# A nanobody against a bacterial ABM domain

How can one binder satisfy both the oily and the charged parts of a surface made of helices and strands? This bacterial ABM domain-containing protein mixes aliphatic side chains with glutamates, arginines and histidines, so its partner must bury nonpolar groups without stranding polar ones.

Target sequence: MPITRFIYITIDPADVDKAVDIWKKECGPLMIQQKGCISERLLRSRDAHEFISCSEWDSEADIEMYAHSDAHAEIVRHTRRLKGAKAEVKLYEAVT

Starting nanobody: EVQLVESGGGLVQAGGSLRLSCVASGIDISRHRMAWYRQPPGNERDWVATIKGTTTYYADSVKGRFTVSRDNAKNTLYLQMNSLEPEDTATYYCWDDDKFIWGQGTLVTVSS

Backbone model:
């Protein structure tokens, strides 16, 4: 069952360009290479200082394998560069 | 405000045991994906263990020796470390994967 994973991210406005750069150069490329990752996008809110990391996965099992991978650990390490970042992770399955 | 505070680190001889604690305040971690990471001297932070609900996951290097657990009444995450080796020497960090929050770390030194 395909799963869509959203990470709702709020960051300091001063760090917006830095966050985009880290994601484009470091995080996104690692995520898309993981087993079961179908797609990955970073979305910026037009109205607020928030982002959504939106990824699609073949299964929740693949997300769990990724969550324990070296790649995920590397992505997590980059969060130290984004002071005050807050997140909320939610999983969805398509009903249509 | 929201904090994760680790404790329980120290100096221990190889073969010994330690129990680390991570006390959360300002958030309820009972349903979050919580993890332990460690940073050996001069190296990057490596994933150690994760707990989500009642399910636990371990890095190969610690499997069978370390146990992650949670006490929801105390809003506290634990790492029981047994059969410690010098290679386990590191600063250990608590991580909330749902909220992107790091603790400040607690140092574990394993002497031979």
């Amino acid at each position: 069952m395909p799963i869509t994973r959203f990470i709702y991210i709020t960051i300091d406005p001063a760090d917006v360009d830095k966050a985009v750069d880290i994601w484009k150069k470091e995080c996104g490329p690692l995520m898309i290479q993981q087993k079961g990752c179908i797609s990955e996008r970073l979305l910026r809110s037009r109205d607020a200082h928030e982002f959504i990391s939106c990824s699609e996965w073949d299964s929740e099992a693949d997300i769990e394998m990724y969550a324990h991978s070296d790649a995920h650990a590397e992505i997590v390490r980059h969060t130290r560069r984004l002071k005050g970042a807050k997140a909320e992770v939610k999983l969805y399955e398509a009903v249509t | 405000e929201v904090q994760l505070v680790e404790s329980g680190g120290g100096l221990v001889q190889a073969g010994g045991s330690l129990r680390l604690s991570c006390v959360a305040s300002g958030i309820d971690i009972s349903r979050h994906r919580m993890a332990w990471y460690r940073q050996p001297p001069g190296n990057e932070r490596d994933w150690v263990a994760t707990i989500k609900g009642t399910t636990t996951y371990y890095a190969d290097s610690v499997k069978g020796r370390f146990t992650v657990s949670r006490d929801n009444a105390k809003n506290t995450l634990y790492l029981q470390m047994n059969s410690l080796e010098p290679e386990d020497t590191a600063t250990y960090y608590c991580w909330d994967d749902d909220k992107f929050i790091w603790g400040q770390g607690t140092l574990v030194t394993v002497s031979s």

Numbering runs sequentially along each chain, with no antibody scheme applied. All structures and binding effects here are computed, not measured, and may be mistaken.

Initially, the nanobody's CDR1 and CDR2 face the target helix bearing Glu64 and His68, its framework covers target Val76 to Arg80, and CDR3 meets the strand at target Ala87. Each variant is built on and compared with the reference, the best design so far. Substitutions are always in the nanobody.

## Phe100Tyr

What does adding a hydroxyl to this CDR3 ring do?

Prediction: Predicted affinity decreases. Phe100 rests on target Ile7, Thr79 and Ala87, whereas the variant cannot be placed reliably. A hydroxyl may be costly in these largely nonpolar surroundings.

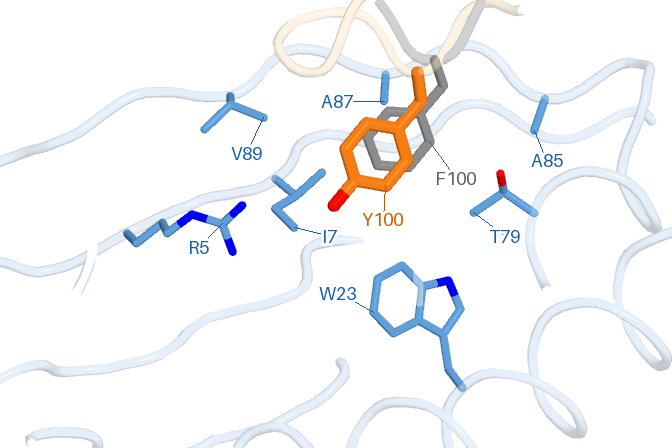
Phe100Tyr near target Ile7, Trp23, Thr79 and Ala87, with the old side chain gray, the new one orange and target residues blue. In every panel, a dashed line is a polar contact in that particular model; the text follows the consensus of the predictions, so the two can differ.

## Phe100Met

How does a flexible hydrophobic chain compare with the ring?

Prediction: The variant is a far poorer predicted binder. Its placement is uncertain, but losing a broad, rigid face against target Ile7, Thr79 and Ala87 plausibly matters.

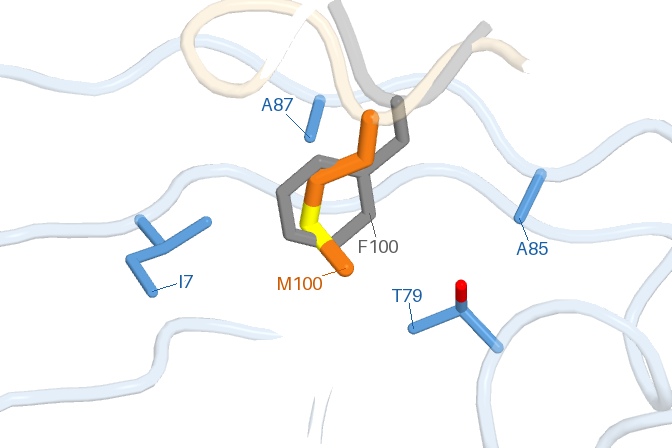
Phe100Met with target Ile7, Thr79, Ala85 and Ala87.

## Asp97Asn and Asp98Gln

What happens when two CDR3 acids become amides?

Prediction: Predicted affinity falls sharply. The aspartates only graze the target, near His72 and Val89 among others, and no dependable binding geometry emerges without them. Such light contacts do not explain the loss.

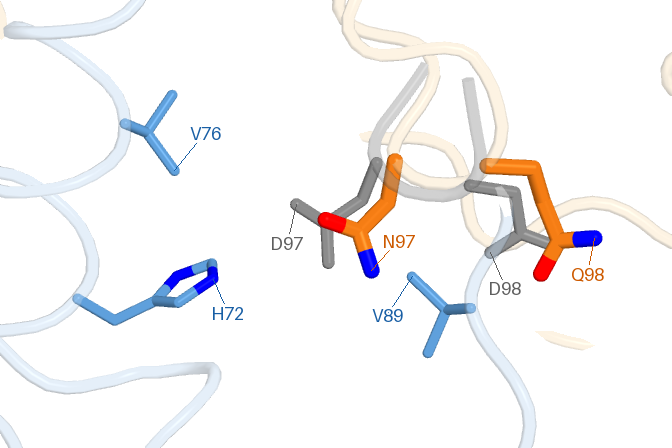
Asp97Asn and Asp98Gln overlaid on the reference pose, with target His72, Val76 and Val89.

## Thr50Asn and Asp97Thr

What follows from an amide in CDR2 and a threonine in CDR3?

Prediction: Predicted affinity drops steeply. Thr50 merely brushes target His68, and the variant's position is unresolved. Removing Asp97's charge is again a suspect, though not tested alone.

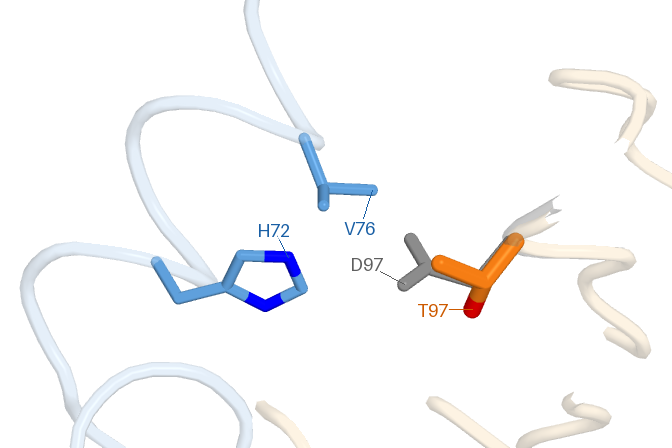
Asp97Thr superimposed on the reference pose, beside target His72 and Val76.

## Trp95Tyr

What is the effect of a smaller aromatic at the base of CDR3?

Prediction: This is a poorer predicted binder. Trp95 lies against target Val76 and Thr79. Tyrosine may cover that helical patch less well, although its contacts cannot be established.

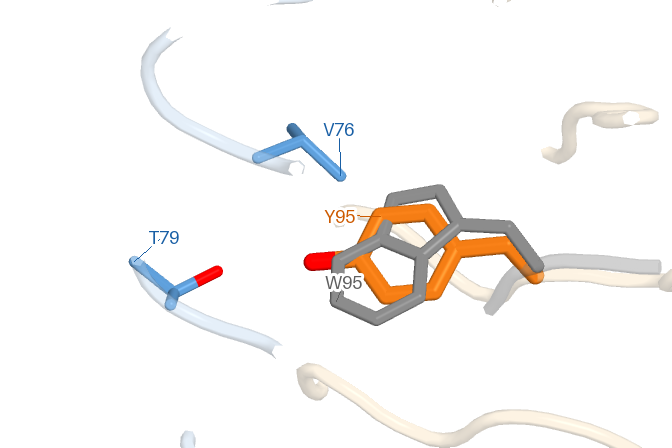
Trp95Tyr with target Val76 and Thr79.

## Asp97Phe and Lys99Phe

How does CDR3 respond to trading two charges for rings?

Prediction: Predicted affinity decreases greatly. In the reference, Asp97 skims the target and Lys99 forms a backbone hydrogen bond with target Ala87. The variant has no trustworthy pose; the bulky rings may disturb the loop's fit.

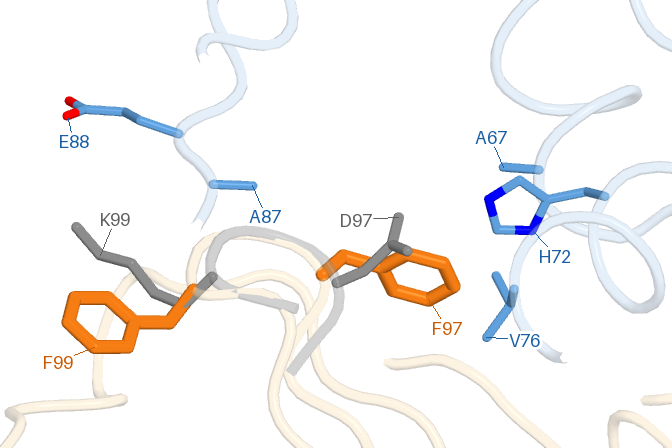
Asp97Phe and Lys99Phe overlaid on the reference pose, near target His72, Val76, Ala87 and Glu88.

## Tyr57Trp and Phe100Gln

What comes of enlarging a CDR2 ring while making position 100 polar?

Prediction: The result is a much poorer predicted binder. Tyr57 hydrogen-bonds to target Glu64 and leans on His68, and the new arrangement is uncertain. Glutamine probably suits the nonpolar site of Phe100 badly, but either substitution could contribute.

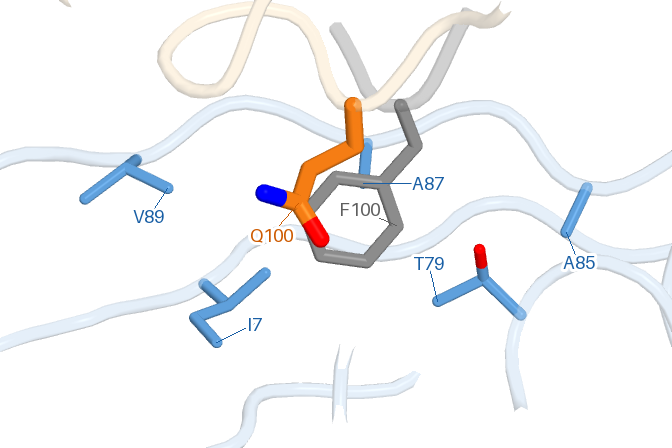
Phe100Gln with target Ile7, Thr79, Ala85, Ala87 and Val89.

## Tyr57Pro

What does proline do in place of this CDR2 tyrosine?

Prediction: Predicted affinity increases. Proline keeps the packing on target His68 but gives up the hydrogen bond to Glu64, and nanobody Glu44 loses its salt bridge to target Arg77. The contacts leave the gain unexplained. This variant becomes the reference.

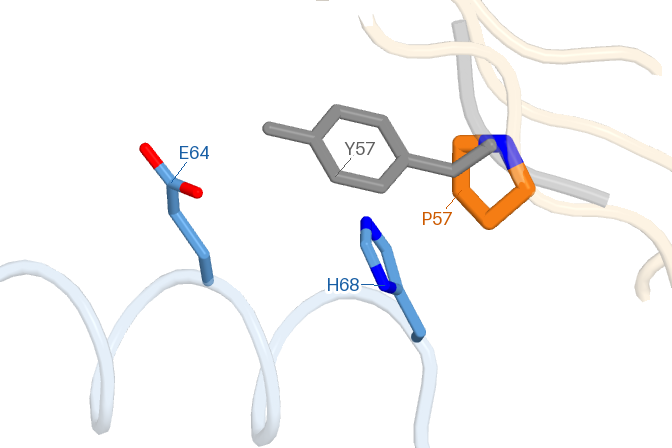
Tyr57Pro beside target Glu64 and His68.

## Phe100Trp

How does a larger aromatic fare at position 100?

Prediction: It gives a better predicted binder. Both rings touch target Ile7, Ile9, Thr79 and Ala87, so the indole probably fills the same site more fully. The gain comes despite nanobody Trp95 and Trp102 losing their packing and hydrogen bond, respectively, with target Thr79. Trp100 is carried forward.

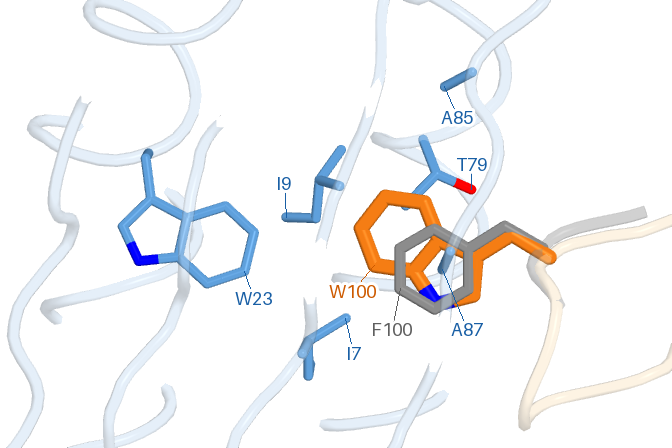
Phe100Trp among target Ile7, Ile9, Trp23, Thr79, Ala85 and Ala87.

## Asp28Thr and Lys52His

What happens when CDR1 loses an acid and CDR2 swaps lysine for histidine?

Prediction: Predicted affinity falls a long way. Asp28 has no lasting target contact, and Lys52 only grazes target Glu64. With the variant's placement unclear, the contacts offer no explanation.

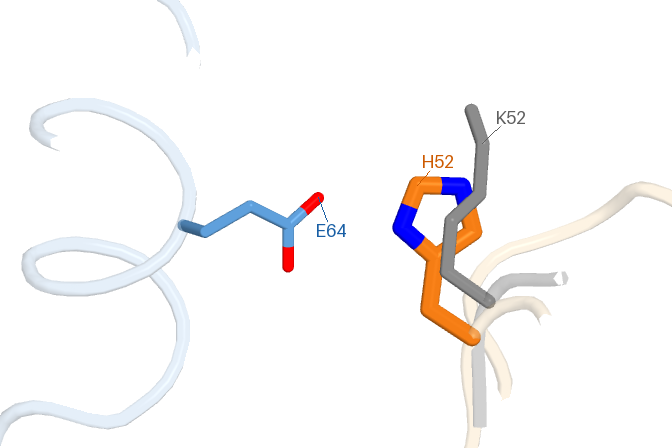
Lys52His near target Glu64.

## Arg33Tyr and Pro57Tyr

What does tyrosine do in both CDR1 and CDR2?

Prediction: Predicted affinity rises. Position 33 loses its salt bridge to target Glu64 but stays against Ala67. Tyr57 keeps the His68 contact and both packs on and hydrogen-bonds to Glu64, perhaps compensating. Nanobody Asp46 also loses a salt bridge to target Arg77. Both tyrosines enter the reference, with neither credited separately.

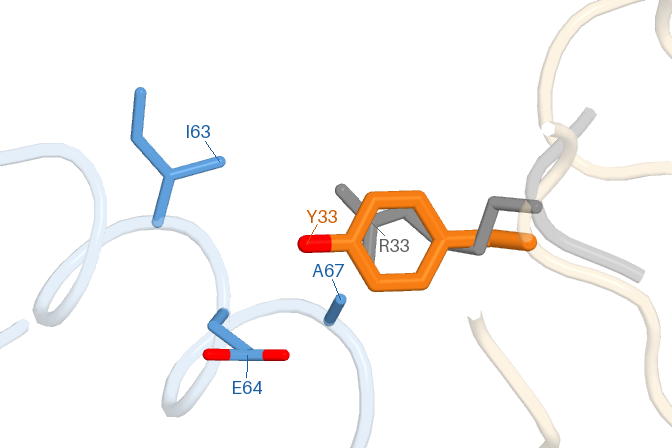
Arg33Tyr with target Ile63, Glu64 and Ala67.

## Asp98Val

How does a branched, nonpolar residue behave at this point in CDR3?

Prediction: The variant is a far poorer predicted binder. Asp98 now pairs its backbone with target Val89, whereas the valine variant finds no reliable pose. Valine has the same backbone groups, so its side chain may upset the loop's shape or solvation.

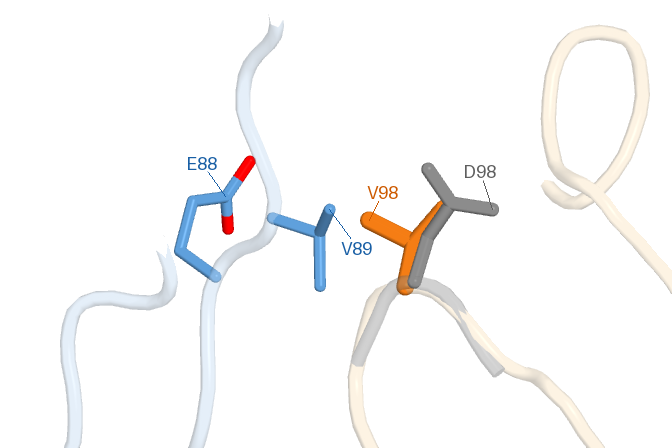
Asp98Val beside target Glu88 and Val89.

## Ser30Arg, Lys52His and Asp98Asn

What results from one substitution in each CDR?

Prediction: Predicted affinity increases. Position 30 makes no steady contact before or after. His52 hydrogen-bonds to target Glu64, which Lys52 no longer engages, and nanobody Tyr33 gains a similar bond. Asn98 retains the backbone bond to target Val89 and adds packing there.

All three are kept, and their shares are unknown. Lys52His also appears in the unfavorable pair with Asp28Thr, so that result cannot rule histidine out.

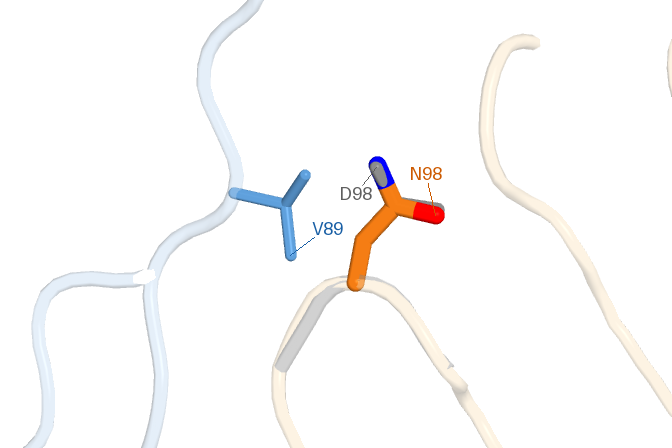
Asp98Asn with target Val89.

## Gly53Arg

What does a long, positive side chain do at this CDR2 position?

Prediction: Predicted affinity is essentially unchanged. Neither residue holds a contact with the target, though neighboring His52 gains packing on target Glu64. The reference keeps glycine.

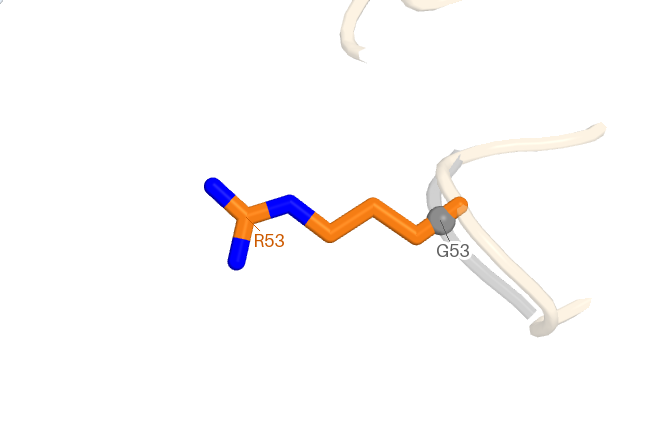
Gly53Arg, with no target residue close enough to draw.

## Thr55Ser and Lys99Thr

What is the effect of shortening side chains in CDR2 and CDR3?

Prediction: The variant is a better predicted binder. Position 55 still only brushes target Glu64. Thr99 preserves the backbone bond to target Ala87 but lacks lysine's salt bridge to Glu88. Meanwhile nanobody Asp97 gains a salt bridge to target Arg5, possibly a more useful pairing. Both substitutions join the reference.

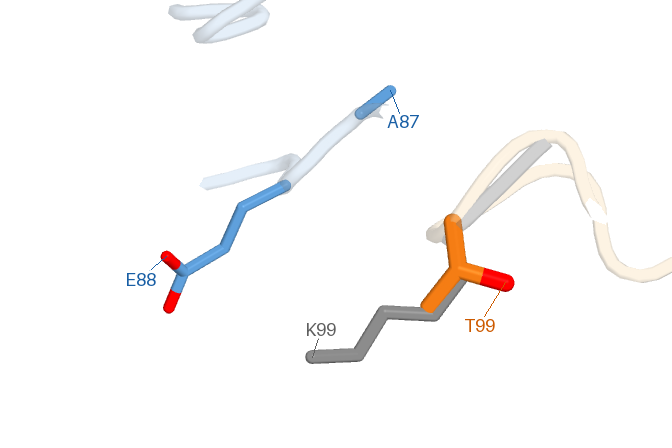
Lys99Thr near target Ala87 and Glu88.

## Tyr57Lys and Trp100Phe

What happens with lysine at 57 and the smaller ring at 100?

Prediction: Predicted affinity decreases sharply. Lys57 still lies on target His68 and bonds to its backbone, but abandons Glu64. Phe100 picks up target Lys86 while losing Trp23 and Thr79, which Trp100 reaches in this reference. Framework contacts with target Arg77 and His68 also go, and new contacts elsewhere apparently do not compensate.

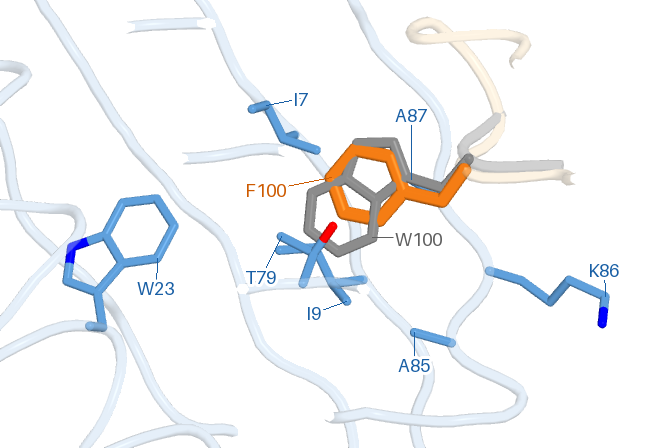
Trp100Phe with target Ile7, Ile9, Trp23, Thr79, Ala85, Lys86 and Ala87.

## Tyr57Arg and Asp97Asn

How do an added positive charge and a removed negative one combine?

Prediction: They make a much poorer predicted binder. Arg57 packs on target His68 but, despite its charge, does not engage Glu64. Asn97 keeps the hydrogen bond to target His72, yet a neutral amide cannot sustain the salt bridge to Arg5. Either loss could matter.

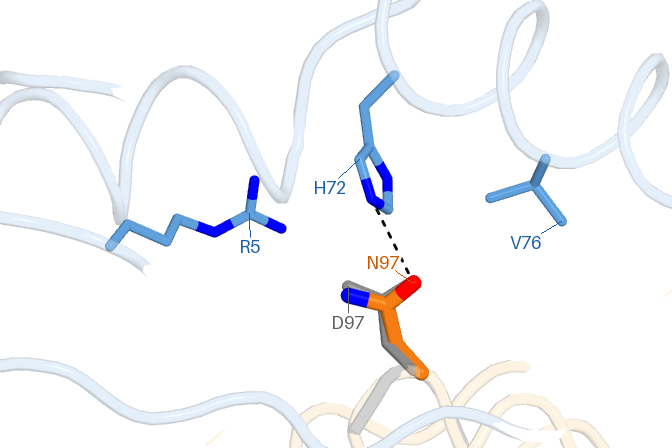
Asp97Asn with target Arg5, His72 and Val76.

## Trp100Leu

How does an aliphatic side chain compare with the indole?

Prediction: Predicted affinity falls steeply. Leucine retains only target Ala87, losing Ile7, Ile9, Trp23, Thr79 and Ala85. Nanobody Trp95 and Trp102 regain their contacts with target Thr79, evidently too little to make up for it. The site seems to need size as well as hydrophobicity.

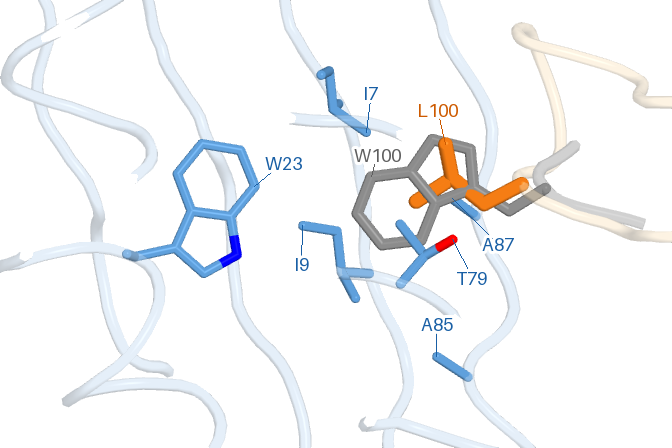
Trp100Leu among target Ile7, Ile9, Trp23, Thr79, Ala85 and Ala87.

## Thr50Ser and Tyr57Val

What do two smaller side chains do in CDR2?

Prediction: Predicted affinity decreases greatly. Thr50 grazes target Ala67, while Ser50 settles against His68. Val57 also touches His68 but loses tyrosine's hold on Glu64, and nanobody Glu44 stops packing on target Arg77. Losing the Glu64 contact may hurt here, although proline does well without it in an earlier reference.

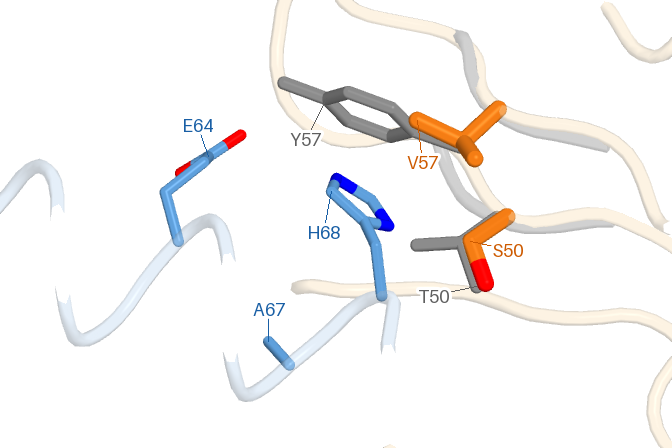
Tyr57Val and Thr50Ser with target Glu64, Ala67 and His68.

## What this target asks of a binder

The best design is the Thr55Ser and Lys99Thr variant, which also carries Ser30Arg, Arg33Tyr, Lys52His, Asp98Asn and Phe100Trp. It is a far better predicted binder than the start, with a confidently modelled interface.

Final nanobody: EVQLVESGGGLVQAGGSLRLSCVASGIDIRRHYMAWYRQPPGNERDWVATIHGTSTYYADSVKGRFTVSRDNAKNTLYLQMNSLEPEDTATYYCWDDNTWIWGQGTLVTVSS

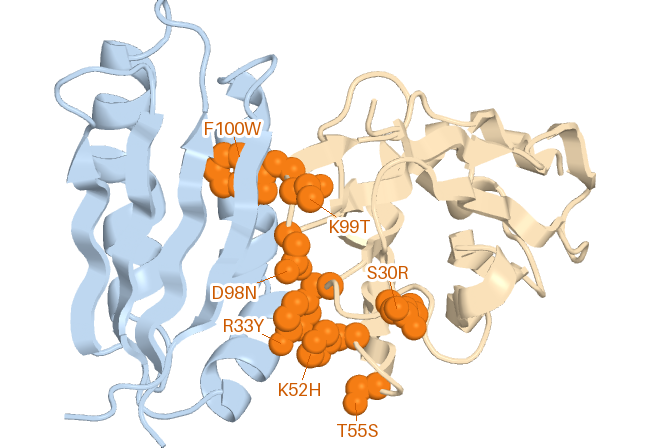
The final complex, with the target pale blue, the nanobody pale orange and side chains that differ from the start as orange spheres.

The predictions most clearly favor a large aromatic at nanobody position 100, with tryptophan filling the site lined by target Ile7, Ile9, Trp23, Thr79, Ala85 and Ala87. They also favor tryptophan over tyrosine at 95, against target Val76. Framework Tyr37, Glu44, Arg45, Trp47 and Trp102 cover the target's helices, but their importance is untested.

On evidence mostly from combined substitutions, the predictions favor aspartate at 97, facing target Arg5 and His72, and compact polar residues at 98 and 99, whose backbones pair with target Val89 and Ala87. Target Glu64 is well served by hydrogen bonds from Tyr33, His52 and Tyr57, though proline at 57 is favored in one setting.

The predictions argue against smaller or more polar residues at 100, valine at 98 and removal of the charge at 97. Lysine, arginine and valine at 57 appear only in poorer predicted binders, always alongside another substitution.